User: The target is the ferric siderophore reductase C-terminal domain-containing protein from Streptosporangiaceae, and the binder is a nanobody. Residues are numbered straight along each chain.
Target sequence: MPVSPRVRELAAMGGYFAVEVGSLGDGWRPVDELIQDADLIASQVVHVAEQLGTKERRVAASILFQGLAARFLSPPVGLLVLHGVAGGFDPSRVHWRPVPHGPLPLRLEEWPLMPVRGDGAGLLYQAVVAGFLKPLAATVGRGVSIAPAILWGNAASALAGSVRALAQYQPQRTEAALTLGRELLAIGVLRGQGTFAARPFFVRRNCCLYYRVPGGGMCGDCVLRYRPARGRNE
Starting nanobody, the first baseline: QVQLQESGGGLVQAGGSLRLSCAASGSIFSSRSVGWYRQAPGKEREFVAAISSDGITLYADSVKGRFTISRDNAKNTVYLQMNSLKPEDTAVYYCAVDRPYRPGGKYWGQGTQVTVSS

Folding the sequences together gives this model.
């Protein structure tokens, strides 16, 4: 399938999957410049804290990391699950621009997608986890005291969100999405960070800190949500 | 933050038409994709249609050619025109937008019932 219909499909699925393709104009900067800039990341943490109504920068940093992880994982995961293609998704080629609300806009000048033969999970791990998320985690850690395990658990929750969205979009692709998700959760820093199950859909090993957001409650994947209540009569 | 209000549901004979509306808060709506989903009793919620902020549309195979999604940015409203309705279209219809900080999560409306009699 040509690139244009696949790009349009991702755009319609929602802001975590949408990637624009076309000439780079004013305001577009390489994602490299975002994920390696400690001052810019600190300002994004402040912005997220304001949007969430929290003064806890550690909480805002956790949630920022999860949102960016979803943003960088969803497009390549979606393309691999829906169309069996990958390529060209790296921080020097992918550009971003600031917006007041919503998921970060992403743009590529061209998207050289190729059929994947063999280890799709390994390719995505190298492209996204190694290429985008490890540098971002290092940058977040320089600005905010937060355990790395929280960040990698957030990446696992972001992956689960991508899988969930794909299953909702095309139920016939659910097993392919789950297989890819499980394969990614067996690699490197994602190993042991969470588990796909029938109920609940996904349980992560450690807390995302979302329960500390005013009005937030526990996230759907939170380990604290799934600790058994002792002595409950039902 | 985001408030979604569906309207336009009701009872209709097979072969008939309905138009659903989803009004969203203006500060977030215009920059986001809006999706319609439906849930019949005892079934999982399923995708129906979506429209991007740029007007790009996507449809489930089961509704292609019968349903048309559109948006009116001046009114911050998204519409689902449903023609040639079938009893299988009977469901609660929800509009939804992505939550900004919870991947895979959505803001949902309360839903509007559509019932298609045979």
């Amino acid at each position: 399938m040509p690139v244009s219909p696949r790009v349009r499909e991702l755009a319609a699925m929602g802001g975590y999957f949408a990637v624009e393709v076309g000439s780079l104009g004013d305001g577009w900067r390489p994602v490299d410049e975002l994920i390696q800039d400690a001052d810019l990341i600190a300002s994004q943490v402040v912005h997220v804290a304001e949007q969430l109504g929290t003064k806890e920068r550690r909480v805002a940093a956790s949630i920022l990391f999860q949102g960016l992880a979803a943003r960088f994982l969803s497009p390549p995961v979606g393309l691999l699950v829906l169309h069996g293609v990958a390529g060209g998704f790296d921080p020097s080629r992918v550009h971003w621009r600031p917006v007041p609300h919503g998921p970060l806009p992403l743009r590529l000048e061209e998207w050289p997608l190729m059929p994947v033969r063999g280890d799709g999970a390994g390719l995505l791990y190298q492209a996204v986890v190694a290429g985008f998320l490890k540098p971002l985690a290092a940058t977040v850690g320089r600005g905010v005291s937060i355990a790395p395990a929280i960040l990698w658990g957030n990446a696992a929750s972001a992956l689960a969100g991508s899988v969930r969205a794909l299953a909702q979009y095309q139920p016939q692709r659910t097993e392919a999405a789950l297989t890819l998700g499980r394969e990614l959760l067996a690699i490197g820093v994602l190993r042991g960070q969470g588990t796909f199950a029938a109920r609940p859909f996904f349980v992560r090993r450690n807390c995302c800190l979302y329960y500390r957001v005013p009005g937030g409650g526990m996230c759907g994947d939170c380990v604290l949500r799934y600790r058994p209540a002792r002595g409950r009569n039902e | 933050q985001v408030q979604l209000q569906e309207s336009g549901g009701g009872l209709v004979q097979a072969g008939g038409s309905l138009r659903l509306s989803c009004a969203a808060s203006g500060s977030i709506f215009s920059s986001r994709s809006v999706g319609w989903y439906r849930q019949a009793p005892g079934k999982e919620r399923e995708f129906v249609a979506a429209i991007s902020s740029d007007g790009i549309t996507l449809y489930a195979d089961s509704v292609k050619g019968r349903f048309t999604i559109s948006r009116d940015n001046a009114k911050n409203t998204v519409y689902l025109q449903m023609n040639s309705l079938k009893p299988e279209d009977t469901a609660v219809y929800y509009c939804a937008v992505d939550r900004p900080y919870r991947p895979g999560g959505k803001y949902w409306g309360q839903g509007t019932q559509v019932t298609v009699s045979s």
Every structure and binding effect discussed here is computed; none of these nanobodies has been made or tested. Round one combines S33Y in CDR1 with D98T and Y101F in CDR3. I'm tempted to drop this trio. Would that mean missing a better binder?

Model: No, drop it; predicted binding falls sharply. In the baseline, S33's side chain hydrogen-bonds to the backbone of target A11, and D98's does the same to target G15 while also resting against Y16. Y101 fills a greasy patch made by target V48, L52 and I63. The variant gets no trustworthy placement, so its new contacts can't be read. One likely factor is D98T, which swaps a charged side chain for a smaller neutral one, but the three replacements can't be separated. The baseline stays.

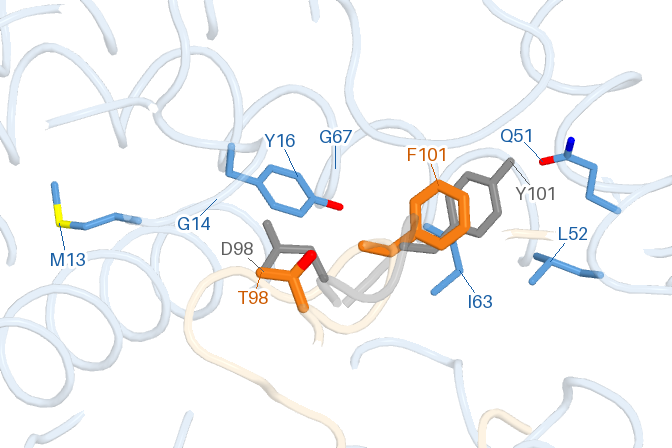
Close-up of Y101F and D98T, with the old side chains gray, the new ones orange and target residues, including Y16, L52 and I63, blue. These views use one predicted model apiece and draw its polar contacts as dashes; the text goes by what most predictions agree on, which may be fewer bonds.

User: Round two pairs R32K in CDR1 with L58G in CDR2. Rate the pair: helps, hurts, or neutral?

Model: Hurts, and by a large margin in the predictions. L58 lies against target E9, A12 and Y169, whereas R32 makes only light contact with a target loop at H101, G102 and P103. Again the model finds no dependable pose. Glycine has no side chain to cover A12 and Y169, which probably matters, though R32K came along and may share the blame. The baseline is unchanged.

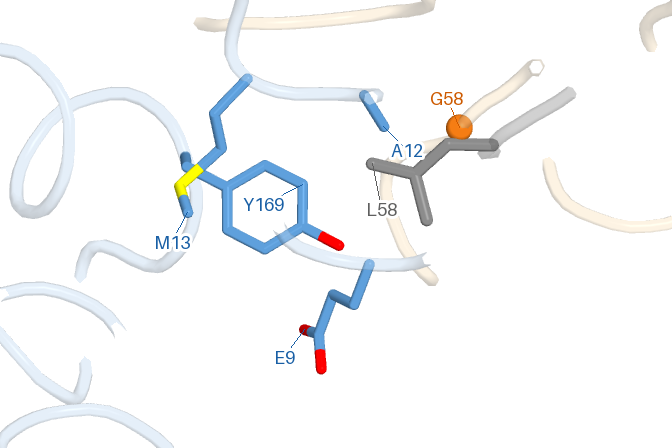
Close-up of L58G with target residues E9, A12, M13 and Y169.

User: Round three has S52F in CDR2 plus Y101I and G104L in CDR3. Claim: this variant and the baseline bind the target about equally. True or false?

Model: False; the variant is predicted to bind far worse. S52 sits lightly by target A11, and G104 lightly by target G161 and R164. Y101 is the busy one: its ring packs on V48, L52 and I63, while its own backbone hydrogen-bonds to target Y16. No reliable pose emerges, so the contacts don't say which replacement is at fault. Two of them put much larger side chains where small ones sat, and crowding is a possible cause. The baseline holds.

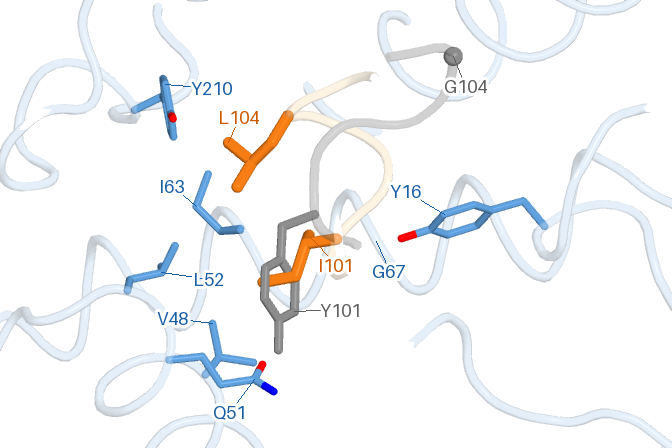
Close-up of Y101I and G104L with target residues including V48, L52, I63 and Y210.

User: Round four makes two CDR3 replacements, R102V and G104F. Is binding to the target preserved in this variant?

Model: Preserved and much improved, according to the predictions. G104 had little to offer, but F104 packs against target Y16, F17, G161, S162 and A165. R102 had rested on target Y210 and C219; V102 gives that up, and its backbone now hydrogen-bonds to Y16. The whole pose shifts too, with Y37 gaining a hydrogen bond to target Y169 and D54 a salt bridge with target R8. The likeliest reason is the large nonpolar surface the phenylalanine buries, though R102V's share is unknown. Both replacements join the baseline.

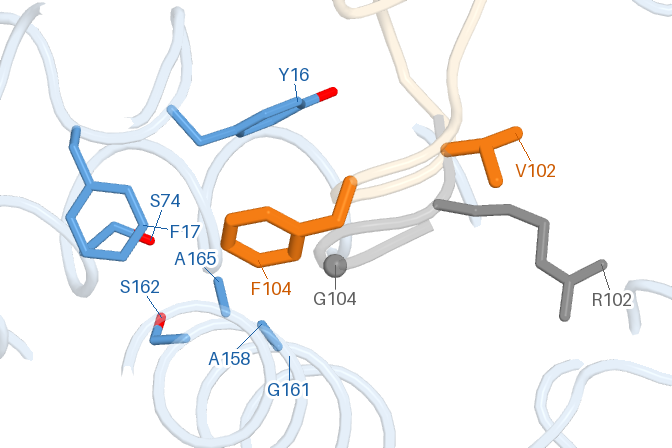
Close-up of G104F and R102V with target residues Y16, F17, G161, S162 and A165 among those drawn.

User: Round five tries R32N in CDR1 with S52N in CDR2. I'm tempted to drop it. Would that mean missing a better binder?

Model: No, drop it; binding is predicted to decline steeply. In the new baseline, R32's side chain hydrogen-bonds to the backbone of target H101. N32 only grazes that loop, perhaps because asparagine is shorter and uncharged. N52 sits more loosely on target A11 and A12 than S52 did. Elsewhere, the D54 salt bridge with target R8 and the Y101 backbone bond to target Y16 both disappear. The round four design remains the baseline.

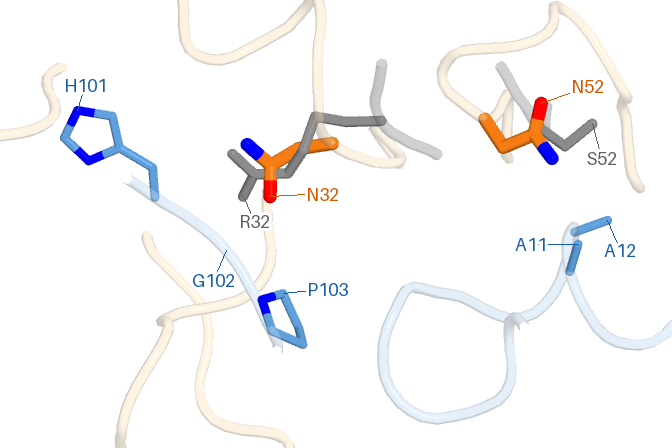
Close-up of R32N and S52N with target residues A11, A12, H101, G102 and P103.

User: Round six brings S52N back, this time with S33R in CDR1 and Y101F in CDR3. Rate the trio: helps, hurts, or neutral?

Model: Helps; the predicted gain is clear, if smaller than round four's. S33 had merely rested on target G14. R33 packs on M13 and G14, and its side chain hydrogen-bonds to the backbone of A12. N52 now bonds to the backbone of A11. F101 gives up Y101's backbone bonds to target Y16 and G67 but spreads over V48, Q51, L52 and I63. The pose moves again, losing the D54 salt bridge and Y37's hydrogen bond. Arginine's longer reach is a plausible contributor, but no single replacement can take the credit. All three carry forward.

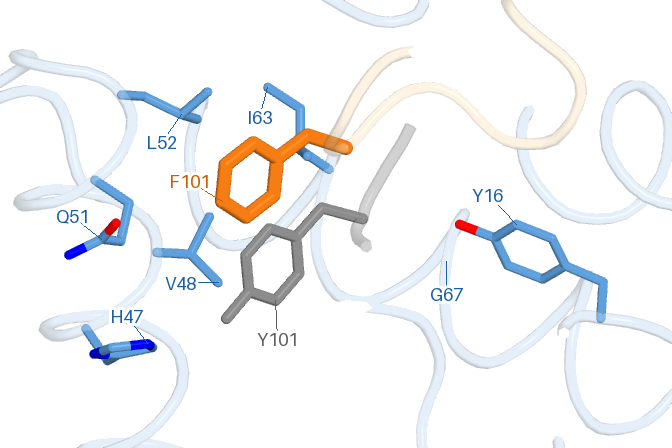
Close-up of Y101F with target residues including V48, Q51, L52 and I63.

User: Round seven combines R32N in CDR1 with P103A in CDR3. Claim: this variant and the baseline bind the target about equally. True or false?

Model: False; the variant is predicted to be much worse. The binder's P103 is wedged among target Y16, Q66 and A70, and A103 keeps only Q66. R32 was making just a faint contact with target G102, and N32 makes an equally faint one with H101. F101 also loses L52. The smaller alanine covers less surface, which probably hurts, but R32N is present too. The baseline stays.

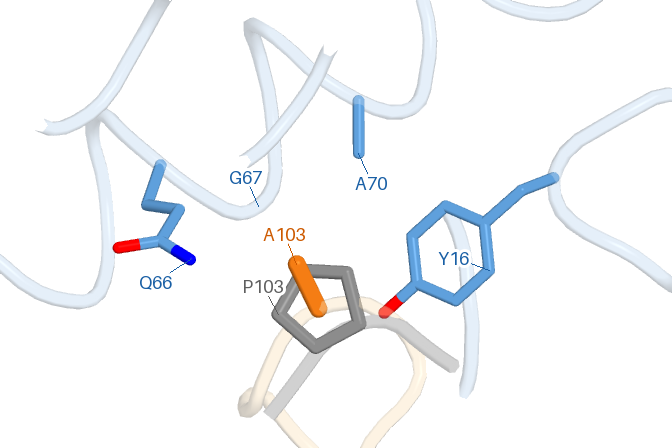
Close-up of P103A with target residues Y16, Q66, G67 and A70.

User: Round eight pairs I56M in CDR2 with F104H in CDR3. Is binding to the target preserved in this variant?

Model: Yes, essentially preserved in the predictions. H104 still packs on target Y16, F17, G161 and S162. It loses A165 but gains hydrogen bonds to S74 and S162. M56 touches A11 as well as the A12 that I56 already covered. Histidine is also a flat aromatic ring, and its polar atoms may repay the lost nonpolar contact. With no gain, neither replacement is kept, and the baseline still has I56 and F104.

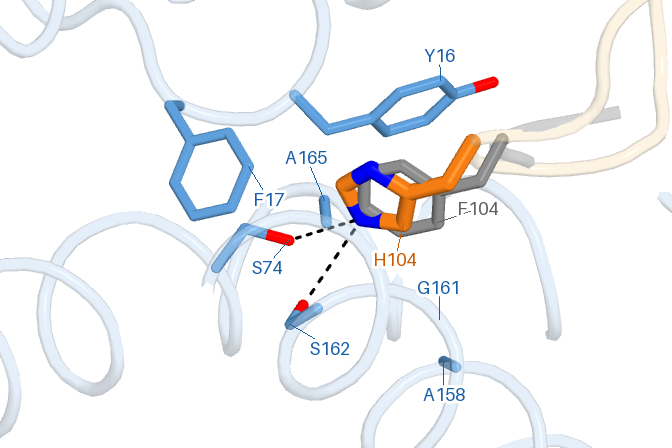
Close-up of F104H with target residues including Y16, F17, S74, S162 and A165.

User: Round nine has R33P in CDR1, plus F101W and F104V in CDR3. I'm tempted to drop it. Would that mean missing a better binder?

Model: No, drop it; predicted binding collapses, and no convincing pose is found. Three working side chains change at once: R33, bonded to the backbone of target A12; F101, on V48, Q51, L52 and I63; and F104, on the patch from Y16 to A165. Proline can't make arginine's side-chain hydrogen bond, and valine is much smaller than phenylalanine. Either could contribute, and the prediction doesn't separate them. The baseline is unchanged.

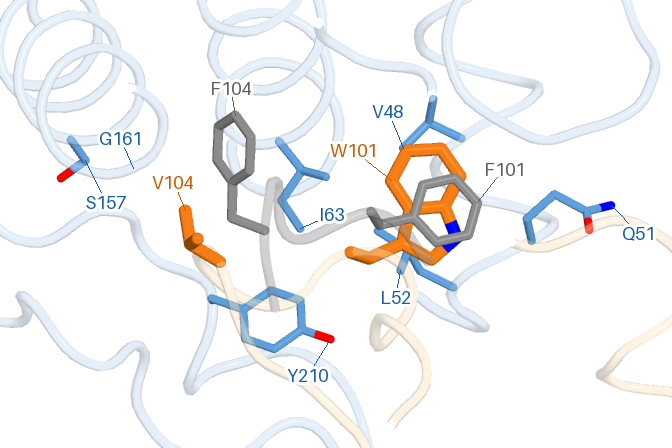
Close-up of F101W and F104V, the variant laid onto the earlier design's pose, with target residues including V48, L52, I63 and G161.

User: Round ten swaps L58F in CDR2 and F101L in CDR3. Rate the pair: helps, hurts, or neutral?

Model: Helps, with a clear predicted gain. L58 had packed on target A12, M13 and Y169; F58 settles on A11 and A12 instead. L101 keeps Q51 and L52 but gives up V48 and I63. Around them, R33 adds a hydrogen bond to the backbone of A11, Y37 packs on Q168 and E46 on P171, while N52 loses its bond to A11. The two replaced residues don't gain contacts overall, so the benefit may come from these small resettlings nearby. Both are carried forward.

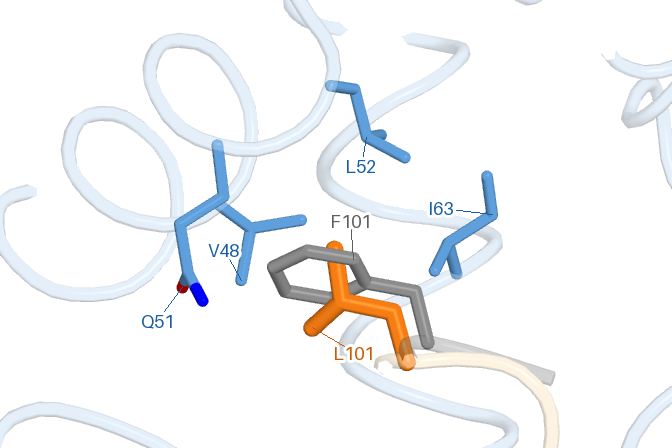
Close-up of F101L with target residues V48, Q51, L52 and I63.

User: Round eleven puts F58S in CDR2 and L101F in CDR3. Claim: this variant and the baseline bind the target about equally. True or false?

Model: False; the variant is predicted to bind worse, though this is not a collapse. F101 regains target V48 and I63, so that position has more contacts than before. S58, however, keeps only A12, and R33 loses its bond to the backbone of A11. Serine is small and polar, a poor replacement for a ring on two alanines, which may explain the drop. The baseline keeps F58 and L101.

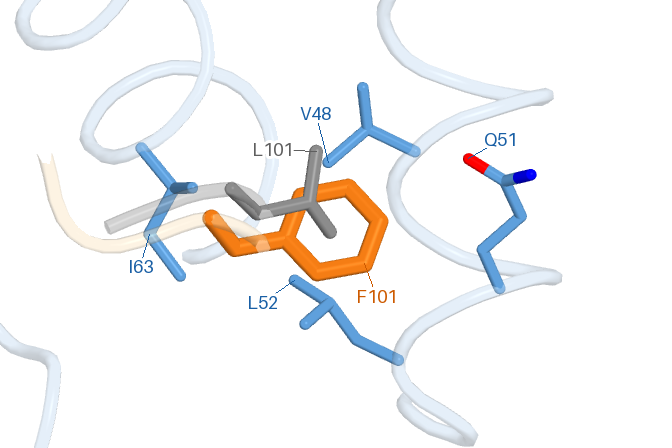
Close-up of L101F with target residues V48, Q51, L52 and I63.

User: Round twelve makes two CDR3 replacements, L101T and P103W. Is binding to the target preserved in this variant?

Model: No, it's sharply reduced in the predictions, with no pose worth trusting. L101 sits on target Q51 and L52, and the binder's P103 on Y16, Q66 and A70. Threonine is more polar than leucine, and tryptophan is far bulkier than proline. Either mismatch might be responsible. The baseline stays.

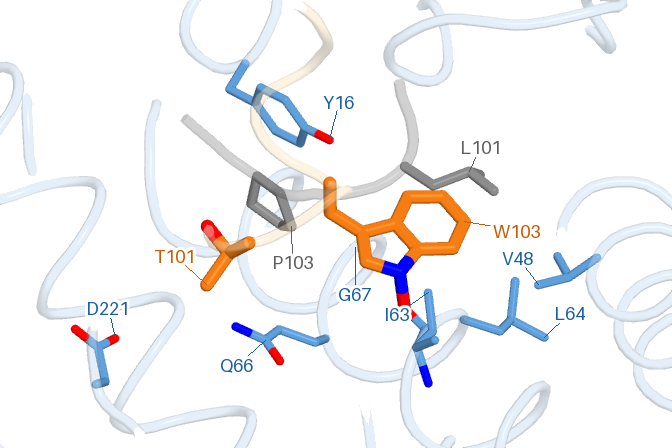
Close-up of P103W and L101T with target residues including Y16, V48, I63, Q66 and G67.

User: Round thirteen joins F58N in CDR2 to F104L in CDR3. I'm tempted to drop it. Would that mean missing a better binder?

Model: No, drop it; binding is predicted to be far weaker, again without a credible pose. Both phenylalanines go: F58 from target A11 and A12, and F104 from Y16, F17, G161, S162 and A165. Asparagine is polar where the target offers alanines, and leucine lacks an aromatic ring. The pairing hides which loss matters more. The baseline is unchanged.

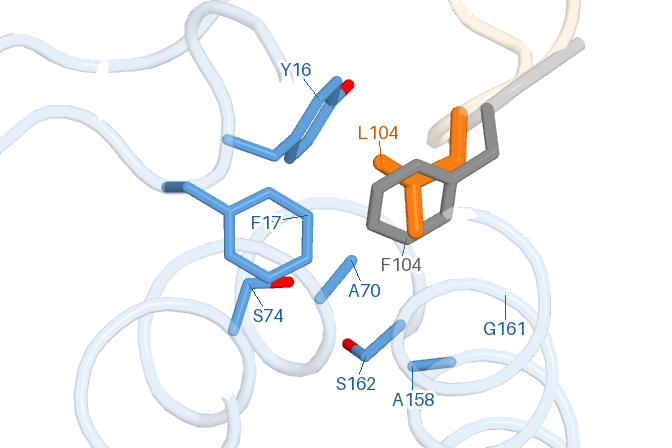
Close-up of F104L with target residues including Y16, F17, G161 and S162.

User: Round fourteen tests F58Y in CDR2 with L101A and F104L in CDR3. Rate the trio: helps, hurts, or neutral?

Model: Hurts, and badly, in the predictions. Here there are contacts to compare. Y58 still packs on target A11 and A12, and L104 keeps Y16, F17, G161 and S162, losing only A165. A101 fares worst, dropping Q51 and just brushing L52, I63 and Y210. Alanine's small side chain probably leaves that patch undercovered, yet the listed contacts seem too similar to account fully for so large a fall. The baseline stands.

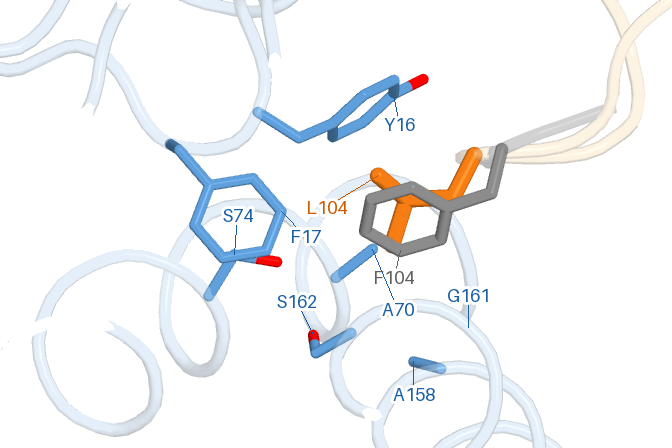
Close-up of F104L with target residues including Y16, F17, G161 and S162.

User: Which design is best overall, and what does this target want from a binder?

Model: The best is the round ten design, predicted to bind far better than the start. It carries S33R, S52N, L58F, Y101L, R102V and G104F.
Best design: QVQLQESGGGLVQAGGSLRLSCAASGSIFSSRRVGWYRQAPGKEREFVAAINSDGITFYADSVKGRFTISRDNAKNTVYLQMNSLKPEDTAVYYCAVDRPLVPFGKYWGQGTQVTVSS

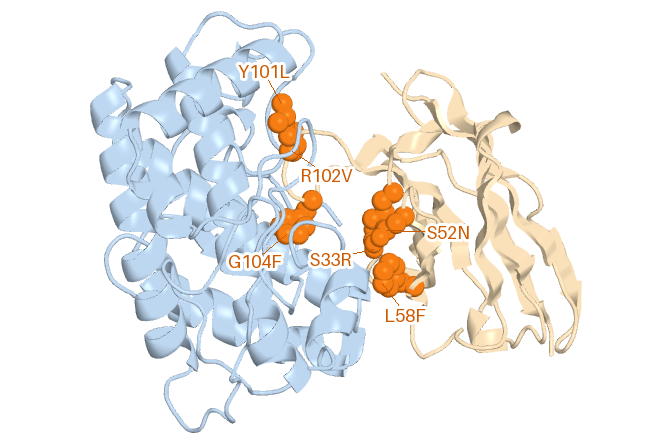
The whole final complex, with the target pale blue, the nanobody pale orange and the side chains that differ from the start shown as orange spheres.

The predictions favor a mostly nonpolar CDR3 surface, with CDR1 and CDR2 gripping the target's A11 to G14 stretch. Replacements always came in groups, so each lesson is a tendency.

Position 104 wants an aromatic ring against target Y16, F17 and G161 to A165. Phenylalanine arrived with the largest gain and histidine held level, while leucine and valine appeared only in failures. Position 101 wants a mid-sized nonpolar side chain over Q51 and L52. Leucine and phenylalanine both appear in successful designs, though phenylalanine also appears in losing ones; isoleucine, tryptophan, threonine and alanine appear only in losing ones. At 103, proline is the safe choice, since both the smaller alanine and the bulkier tryptophan came with steep losses. V102 rests on target Y210, but its own value was never isolated.

Position 58 favors phenylalanine on A11 and A12; glycine, serine and asparagine all accompanied losses, as did tyrosine, despite keeping the same contacts. At 33, arginine suits the exposed backbone of A11 and A12, while tyrosine and proline came with failures. Keep R32: its contacts are often slight, yet every variant that replaced it fell sharply. N52 is acceptable in the right company, having appeared in both a failure and a success.

Above all, avoid shrinking or adding polarity to the side chains that cover the nonpolar patches, unless, like histidine at 104, the newcomer keeps a ring and finds hydrogen bonds of its own.